User: The target is a DUF7738 domain-containing protein from Leptospira.
Target sequence: MKSILLSLCIFLLGANLFGKDVAKNKIQFLVEENFISLNDEPLQATLSEEYYVKVLGQYNLKENRPDGLYYTWDQLGIKVKEDPASKQINQISIYLTAGGTSTTKSPFKGKLTIMGKSLSSSASPSAWKNELICQQIFCAFKMDNQTVVTNLTSDQKKFQYVQITLP
Starting minibinder: MMVEIYKEFLKEYKKDKDPKDPKDVRIAFAILEANVSNAPSDEEAKEFVEAYLEFVPEENQESAKKYLKQ

In silico complex, binder last:
């Protein structure tokens, strides 16, 4: 009797922890020439998916694909890729416009700063023409020590997603 | 459809860039990685990789070949 009640309490506490929501507008990415951070913590390709679960909450989709393991936070507009050799996260995708080639249900609603400028779902690619090198929808940010690329929407009026390759 | 646009990107990119120069291929490779990561299927991801492999000389293909299915 007593151990059954104790087991139920532990189970309910565990369920509450696994379902905890992360405040969508509290997530901040900063990308500078020599520094990348998530919520003021440096990002490097030495972090595992467990770190991202700690910061972002539980992912809702895990996909085993030929090039690696993908973890998606549909409500945050974030997907990360685990490298199959190192087992560490080496790519982050941040989705800014729903639909098209975006694979999350919601766009990212936190703060993304690249090269000192705020990049949001409402950002116009024309306002970023000096920071980008583009051919049609395929663009890269003009950074020497960071690898940050973006696809535009098909009409080229919005950013579809930004992808960061971690150093 | 996206793969055909990427092939056009590579064709235009080659006019101003040297596929043998590591600095010149870094961006084409990053765009490949992004489109593989966001491809709707494994087959479309493979098509992007094959387009990139046609762009770079054989000695520079090893980094992309690891994305191909066995």
């Amino acid at each position: 009797m007593k151990s059954i009640l104790l087991s139920l309490c532990i189970f309910l506490l565990g369920a509450n922890l696994f379902g905890k929501d992360v405040a969508k507008n509290k997530i901040q990415f900063l990308v500078e020439e020599n520094f990348i951070s998530l919520n003021d913590e440096p990002l490097q390709a030495t972090l595992s998916e467990e770190y991202y679960v700690k910061v972002l909450g539980q992912y809702n989709l895990k996909e085993n694909r030929p090039d690696g393991l993908y973890y998606t936070w549909d409500q945050l507009g974030i997907k990360v890729k685990e490298d199959p050799a190192s087992k560490q996260i080496n790519q982050i995708s941040i989705y800014l416009t729903a639909g098209g080639t975006s694979t999350t249900k919601s766009p990212f609603k936190g703060k993304l700063t690249i090269m000192g400028k705020s990049l949001s779902s409402s950002a116009s690619p024309s306002a970023w023409k000096n920071e980008l090198i583009c051919q049609q929808i395929f663009c890269a940010f003009k950074m020497d020590n960071q690898t940050v690329v973006t696809n535009l929407t098909s009409d080229q009026k919005k950013f579809q997603y930004v992808q960061i390759t971690l150093p | 459809m996206m793969v055909e646009i990427y092939k056009e990107f590579l064709k235009e990119y080659k006019k101003d860039k040297d596929p043998k120069d590591p600095k010149d291929v870094r961006i084409a490779f990053a765009i490949l990685e992004a489109n593989v990561s966001n491809a709707p299927s494994d087959e479309e991801a493979k098509e992007f990789v094959e387009a990139y492999l046609e762009f770079v000389p054989e000695e520079n293909q090893e980094s992309a070949k690891k994305y191909l299915k066995q």

Advisor: All structures and mutation effects here are inferred by computation, not measured.

User: Can I order I5K with N38I without losing binding?

Advisor: No, predicted binding drops sharply. The binder's N38 packs on target Y95 and Y161 and hydrogen bonds to Y95. Isoleucine keeps the packing but cannot make that bond, and neighboring S37 loses its bond to target Y70. In helix 1, K5 still touches target F138 and adds I137, but puts a charge beside these hydrophobic residues. Either mutation could be responsible.

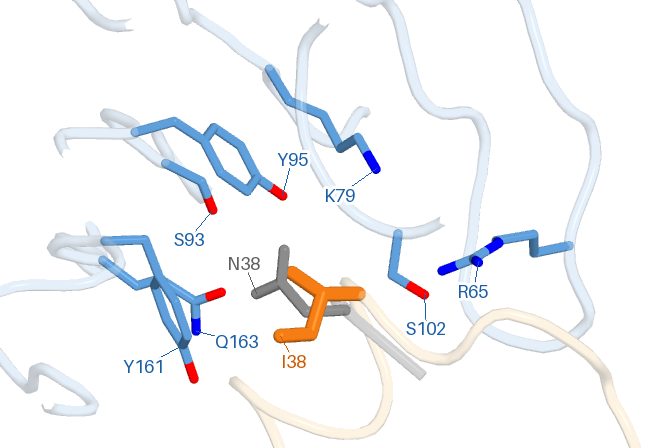
N38I near target Y95 and Y161, with the old side chain gray, the new one orange and target residues blue. Dashes in these pictures mark polar contacts in a single prediction; the text follows the consensus of the predictions, so the two can differ.

User: Which binds more tightly, the baseline or F9D with N35P?

Advisor: The baseline, still the starting design, is predicted to. The binder's D9 gains a hydrogen bond to target Q136, but replaces an aromatic ring against F138 with a carboxylate. The binder's P35 loses the asparagine's bond to target N151, and proline may also strain helix 2.

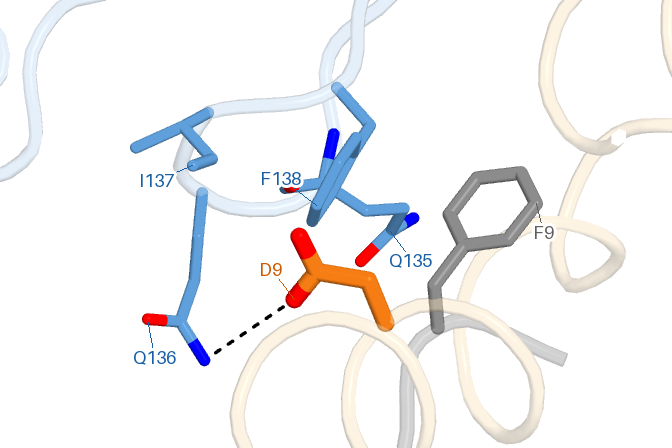
F9D beside target Q135, Q136 and F138.

User: Do E8R and A30K strengthen or weaken the grip?

Advisor: They greatly weaken the predicted grip. The binder's E8 hydrogen bonds to target Q136, which arginine only grazes. In helix 2, A30 rests on target V149, whereas lysine lies against T147, and the binder's I31 loses V149 too. A long, charged side chain may fit poorly where the helix meets the target's strands.

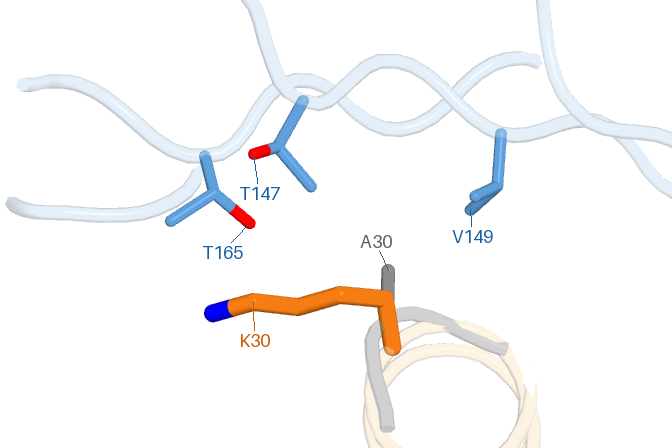
A30K near target T147 and V149.

User: Is Y6M with A34Y safe to order?

Advisor: No, binding is expected to fall steeply, and the complex can no longer be placed reliably. In the baseline, the binder's Y6 leans on target F138, and A34 sits against target Y161 and Q163. Tyrosine may be too large for the alanine's space, but there are no dependable new contacts to check.

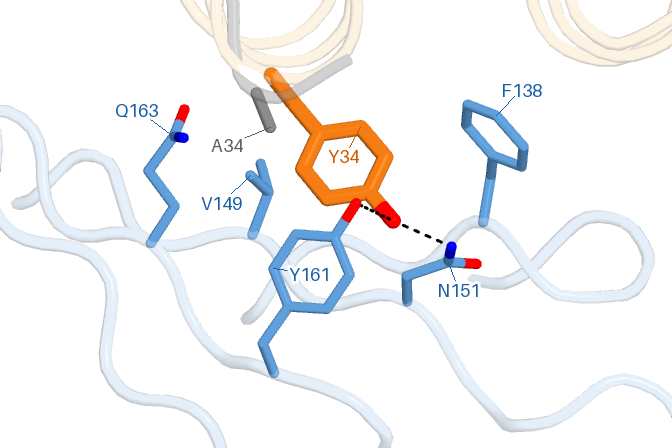
A34Y among target V149, Y161 and Q163.

User: How does N35D with D42E compare with the baseline?

Advisor: The baseline has the tighter predicted binding. The binder's D35 stays against target F138 but loses the hydrogen bond to N151, while E42 in helix 3 touches target P66 just as aspartate does. Both replacements of N35 so far lose that bond, suggesting that its neutral amide is useful.

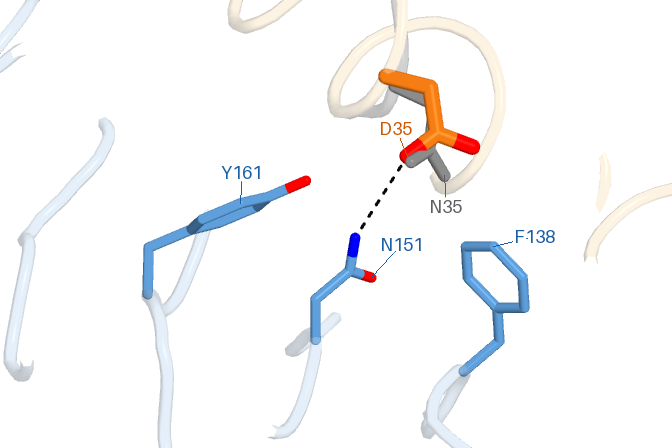
N35D beside target F138 and N151.

User: What do A30G, Y67F and Q70W do to the grip?

Advisor: They strengthen it in the prediction, and this becomes the baseline. The binder's terminal Q70 has no stable contact, whereas tryptophan lays its broad ring against target R65, P66 and D67 and hydrogen bonds to D67. The binder's F67 gives up the tyrosine's contact with that aspartate.

In helix 2, G30 only skims target T147 and V149, while the binder gains hydrogen bonds from the A34 backbone to target Y161 and from N38 to target K79 and S102. Glycine may let the helix settle closer, though no single mutation can be credited.

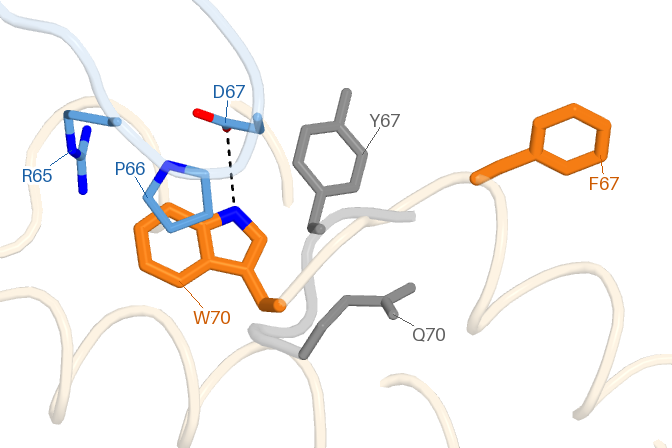
Q70W and Y67F near target R65, P66 and D67, with the old binder laid onto the new pose.

User: Can I add E12R, G30H and E33A without losing binding?

Advisor: No, binding likely drops. The binder's R12 keeps the glutamate's contact with target Q135, but A33 cannot hydrogen bond to target Q91 as E33 does. The binder's H30 now presses on target T147, and R26 loses its bonds to the target backbone at M143 and Q146. Added bulk at 30 may be displacing that arginine.

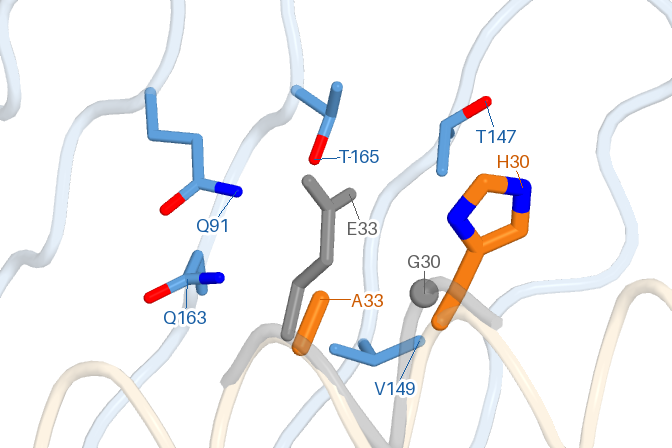
E33A and G30H near target Q91, T147 and V149.

User: Which is tighter, the baseline or M2S with K23Y and W70R?

Advisor: The baseline, by a wide predicted margin. Serine is too short to replace the binder's M2 against target I137 and F138. The binder's R70 keeps only target P66, losing the tryptophan's contacts with R65 and D67. At binder position 23, lysine has no lasting contact, and tyrosine merely brushes target F141 through D144. Lost packing at both ends of the binder is a plausible cause.

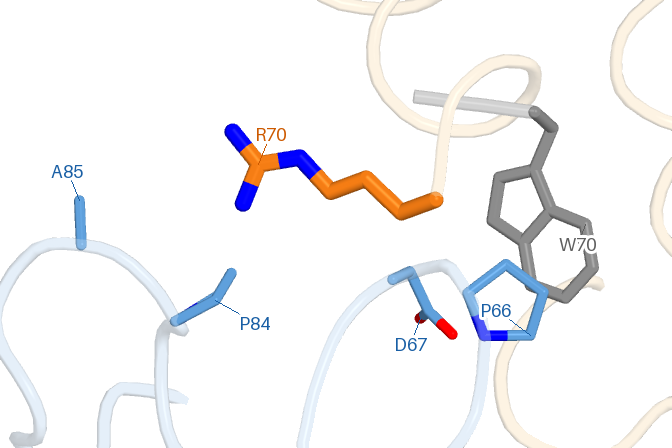
W70R near target P66 and D67, with the old binder laid onto the new pose.

User: Do K17F and F67Y tighten or loosen the grip?

Advisor: They tighten the modelled grip, so both carry forward with G30 and W70. Neither binder position, 17 in a loop or 67 in helix 4, holds a steady target contact before or after. Elsewhere, the binder's K23 gains a salt bridge with target D144, while E8 and N38 lose hydrogen bonds to target Q136 and K79. The effect may be indirect, and the contacts don't clearly explain it.

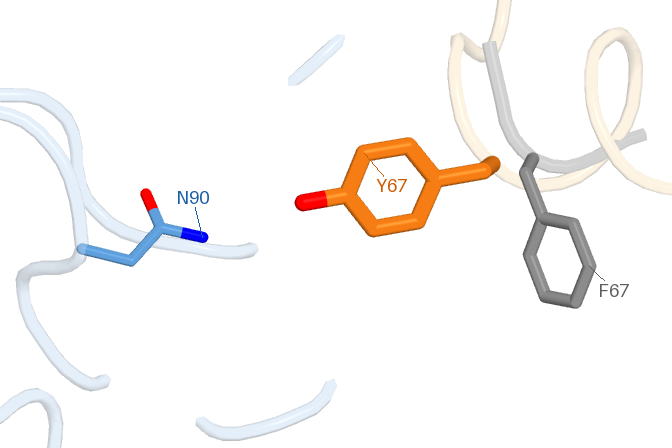
F67Y with target N90.

User: Can I order E8K with E59Y and keep the binding?

Advisor: No, the prediction is for weaker binding. The binder's residue 8 hardly reaches target Q136 as glutamate or lysine, and residue 59 in helix 4 stays off the interface. The binder's W70 loses its hydrogen bond to target D67 while N38 gains one to target Q163, leaving the cause unclear.

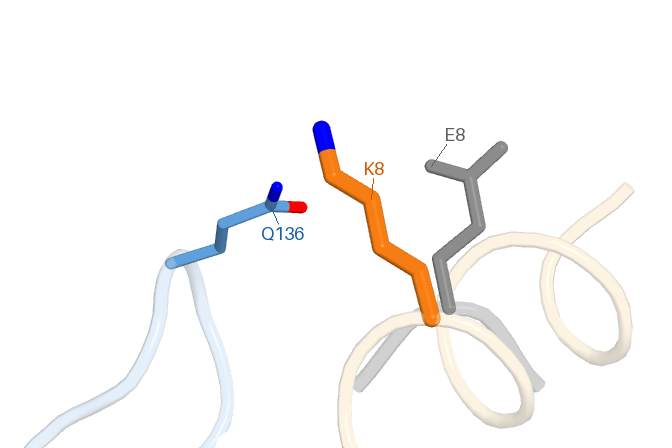
E8K near target Q136.

User: And how does E8K with V25L compare with the baseline?

Advisor: The baseline again binds better in the prediction. The binder's K8 loses even the glutamate's slight touch on target Q136, and residue 25 in helix 2 makes no firm target contact either way. Every variant with a positive charge at 8 fares worse, which hints that the charge is unwelcome, but each carries another mutation.

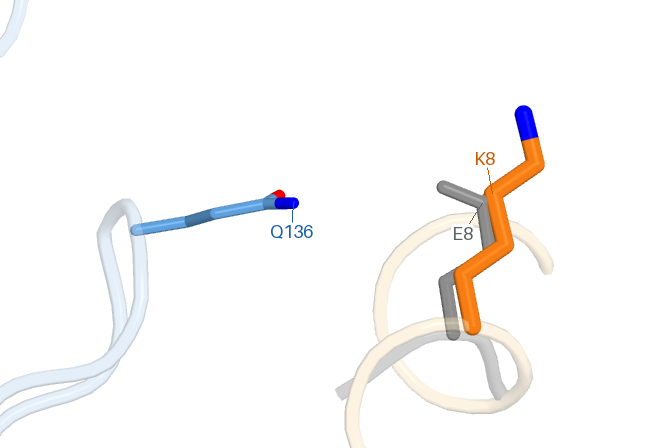
E8K shown with target Q136.

User: Do R26Q, A34R and S37L help or hurt the grip?

Advisor: They hurt the predicted grip badly, and the binder shifts on the target. The binder's R26 hydrogen bonds to target T147 and the backbone of M143, D144 and Q146, all of which glutamine lets go. The binder's R34 leaves target Y161 and Q163 for V149 and N151. Its L37 packs on target Y70, K81, Q91 and Q163, but loses the serine's side-chain bonds to Y70 and Q91 and backbone bonds to R65 and K79. Larger residues at 34 and 37 probably unseat helix 2.

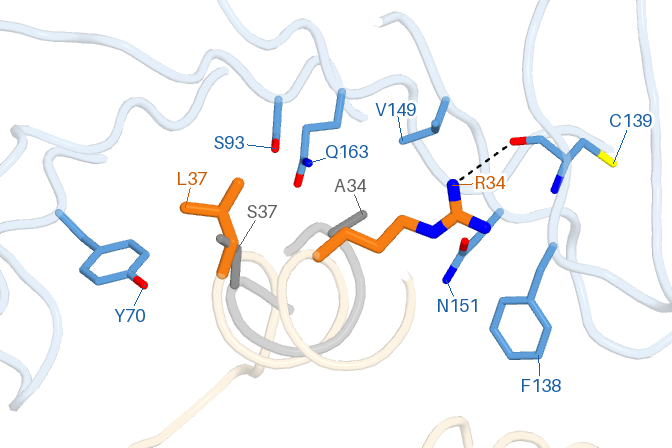
S37L and A34R among target Y70, V149, N151 and Q163.

User: Can I order D16S, Q61G and W70Q without losing binding?

Advisor: Yes, predicted binding holds about steady, and the baseline stays. Binder positions 16 and 61 remain out of contact. The binder's Q70 just grazes target P66, giving up the tryptophan's packing and hydrogen bond. Meanwhile, its D42 trades a salt bridge with target R65 for contact with P66, and its Y67 meets target D67. These may compensate, or W70 may matter less than its contacts suggest.

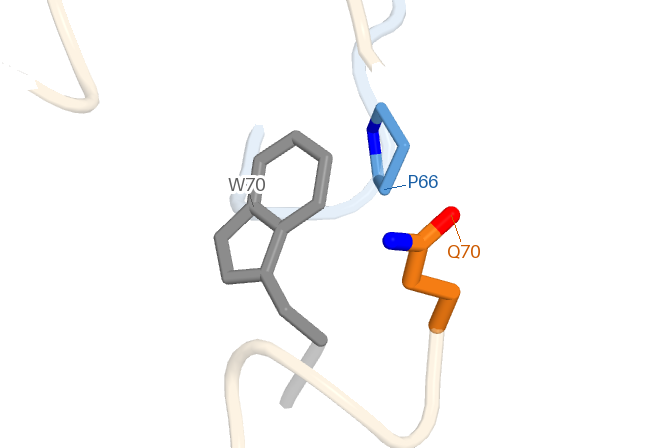
W70Q near target P66, with the old binder laid onto the new pose.

User: Which holds on better, the baseline or Y6A with R26Q and S41V?

Advisor: The baseline is predicted to, by far. The binder's A6 scarcely reaches target F138, where tyrosine packs. Its Q26 keeps a bond to target T147 but none to the loop backbone, and V41 loses the serine's faint contact with target R65. The losses at 6 and 26 seem the likeliest causes.

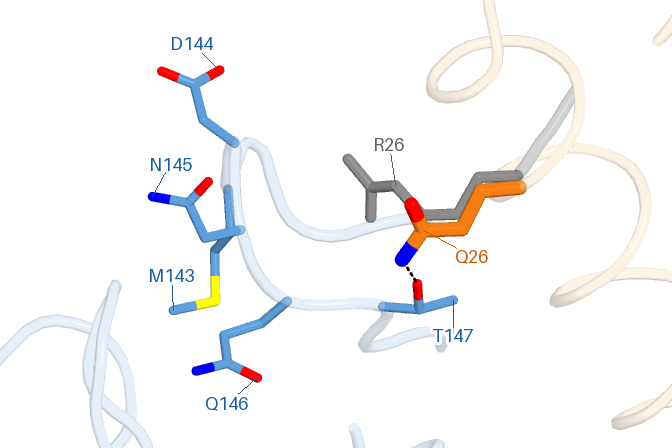
R26Q beside target M143, D144, Q146 and T147.

User: Is the grip stronger or weaker with F9H, G30I and K69M?

Advisor: Much weaker, as modelled. The binder's H9 retains target F138 but loses Q135, and residue 69 remains marginal near target P66. The binder's I30 adds packing on target T147 and V149, yet R26 loses backbone bonds to target M143 and D144. Lysine, histidine and isoleucine at 30 all coincide with a loosened R26, suggesting that bulk there interferes.

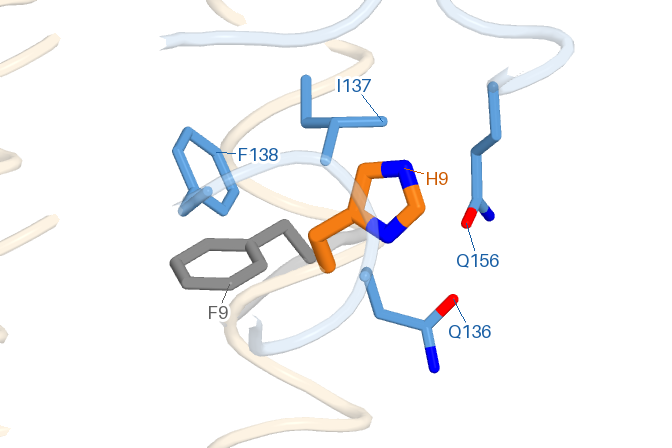
F9H near target Q136, I137 and F138, with the old binder laid onto the new pose.

User: Would E12Q, R26E and W70Q preserve binding?

Advisor: No, a large drop is predicted. The binder's Q12 still touches target Q135, while its Q70 loses the tryptophan's contacts. Its E26 keeps target T147, but a carboxylate cannot donate hydrogen bonds to backbone carbonyls and may repel target D144. The binder's K23 picks up backbone bonds to that loop but loses its salt bridge. Since W70Q is tolerated in an earlier step, R26E is the main suspect.

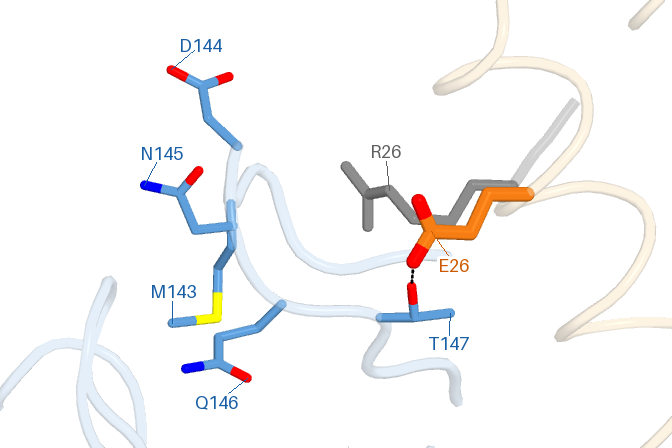
R26E beside target M143, D144, Q146 and T147.

User: How does E33D with S37K and D42G compare with the baseline?

Advisor: The baseline is far ahead in predicted binding, and the variant has no reliable placement. In the baseline, the binder's E33 bonds to target Q91, S37 nestles against target Y70, and D42 pairs with target R65. Aspartate may fall short, lysine may crowd a site flanked by positive charges, and glycine cannot form a salt bridge, but these effects cannot be separated.

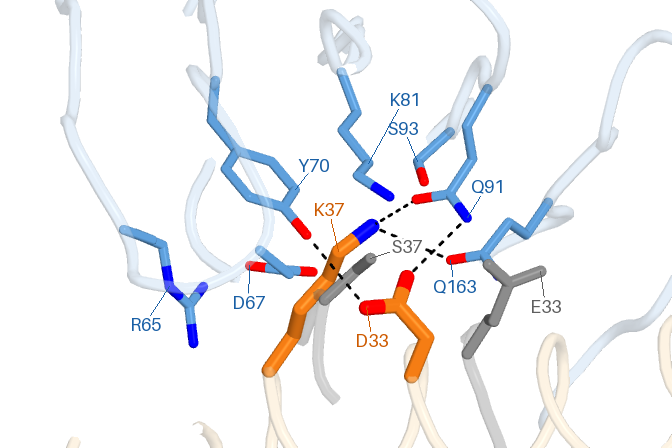
S37K and E33D among target R65, Y70, K81 and Q91.

User: Which design is best overall, and what does this target want?

Advisor: The best carries K17F, A30G and Q70W, with Y67 restored. It has a confidently modelled interface and far better predicted binding than the start.
Final sequence: MMVEIYKEFLKEYKKDFDPKDPKDVRIAFGILEANVSNAPSDEEAKEFVEAYLEFVPEENQESAKKYLKW

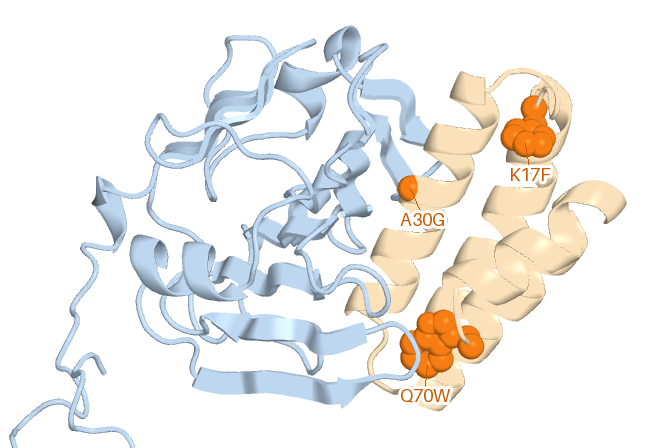
The whole final complex, with the target pale blue, the binder pale orange and side chains that differ from the start as orange spheres.

The predictions favor hydrophobic and aromatic binder residues around target F138, supplied by M2, I5, Y6, F9 and I31. Along helix 2, they favor arginine at 26 to bond with the target's M143 to Q146 loop, supported by K23 pairing with target D144, and small residues at 30, 34 and 37. They also favor polar partners: binder E33 and S37 for target Q91, N35 for target N151, and N38 for target Y95. The binder's D42 and W70 meet the target's R65 to D67 stretch, though those contacts appear replaceable.

Because mutations come in groups, each position's role is an inference. The predictions argue against bulk at binder positions 30, 34 and 37, replacing R26, shrinking or charging the residues around target F138, and, more tentatively, a positive charge at binder position 8.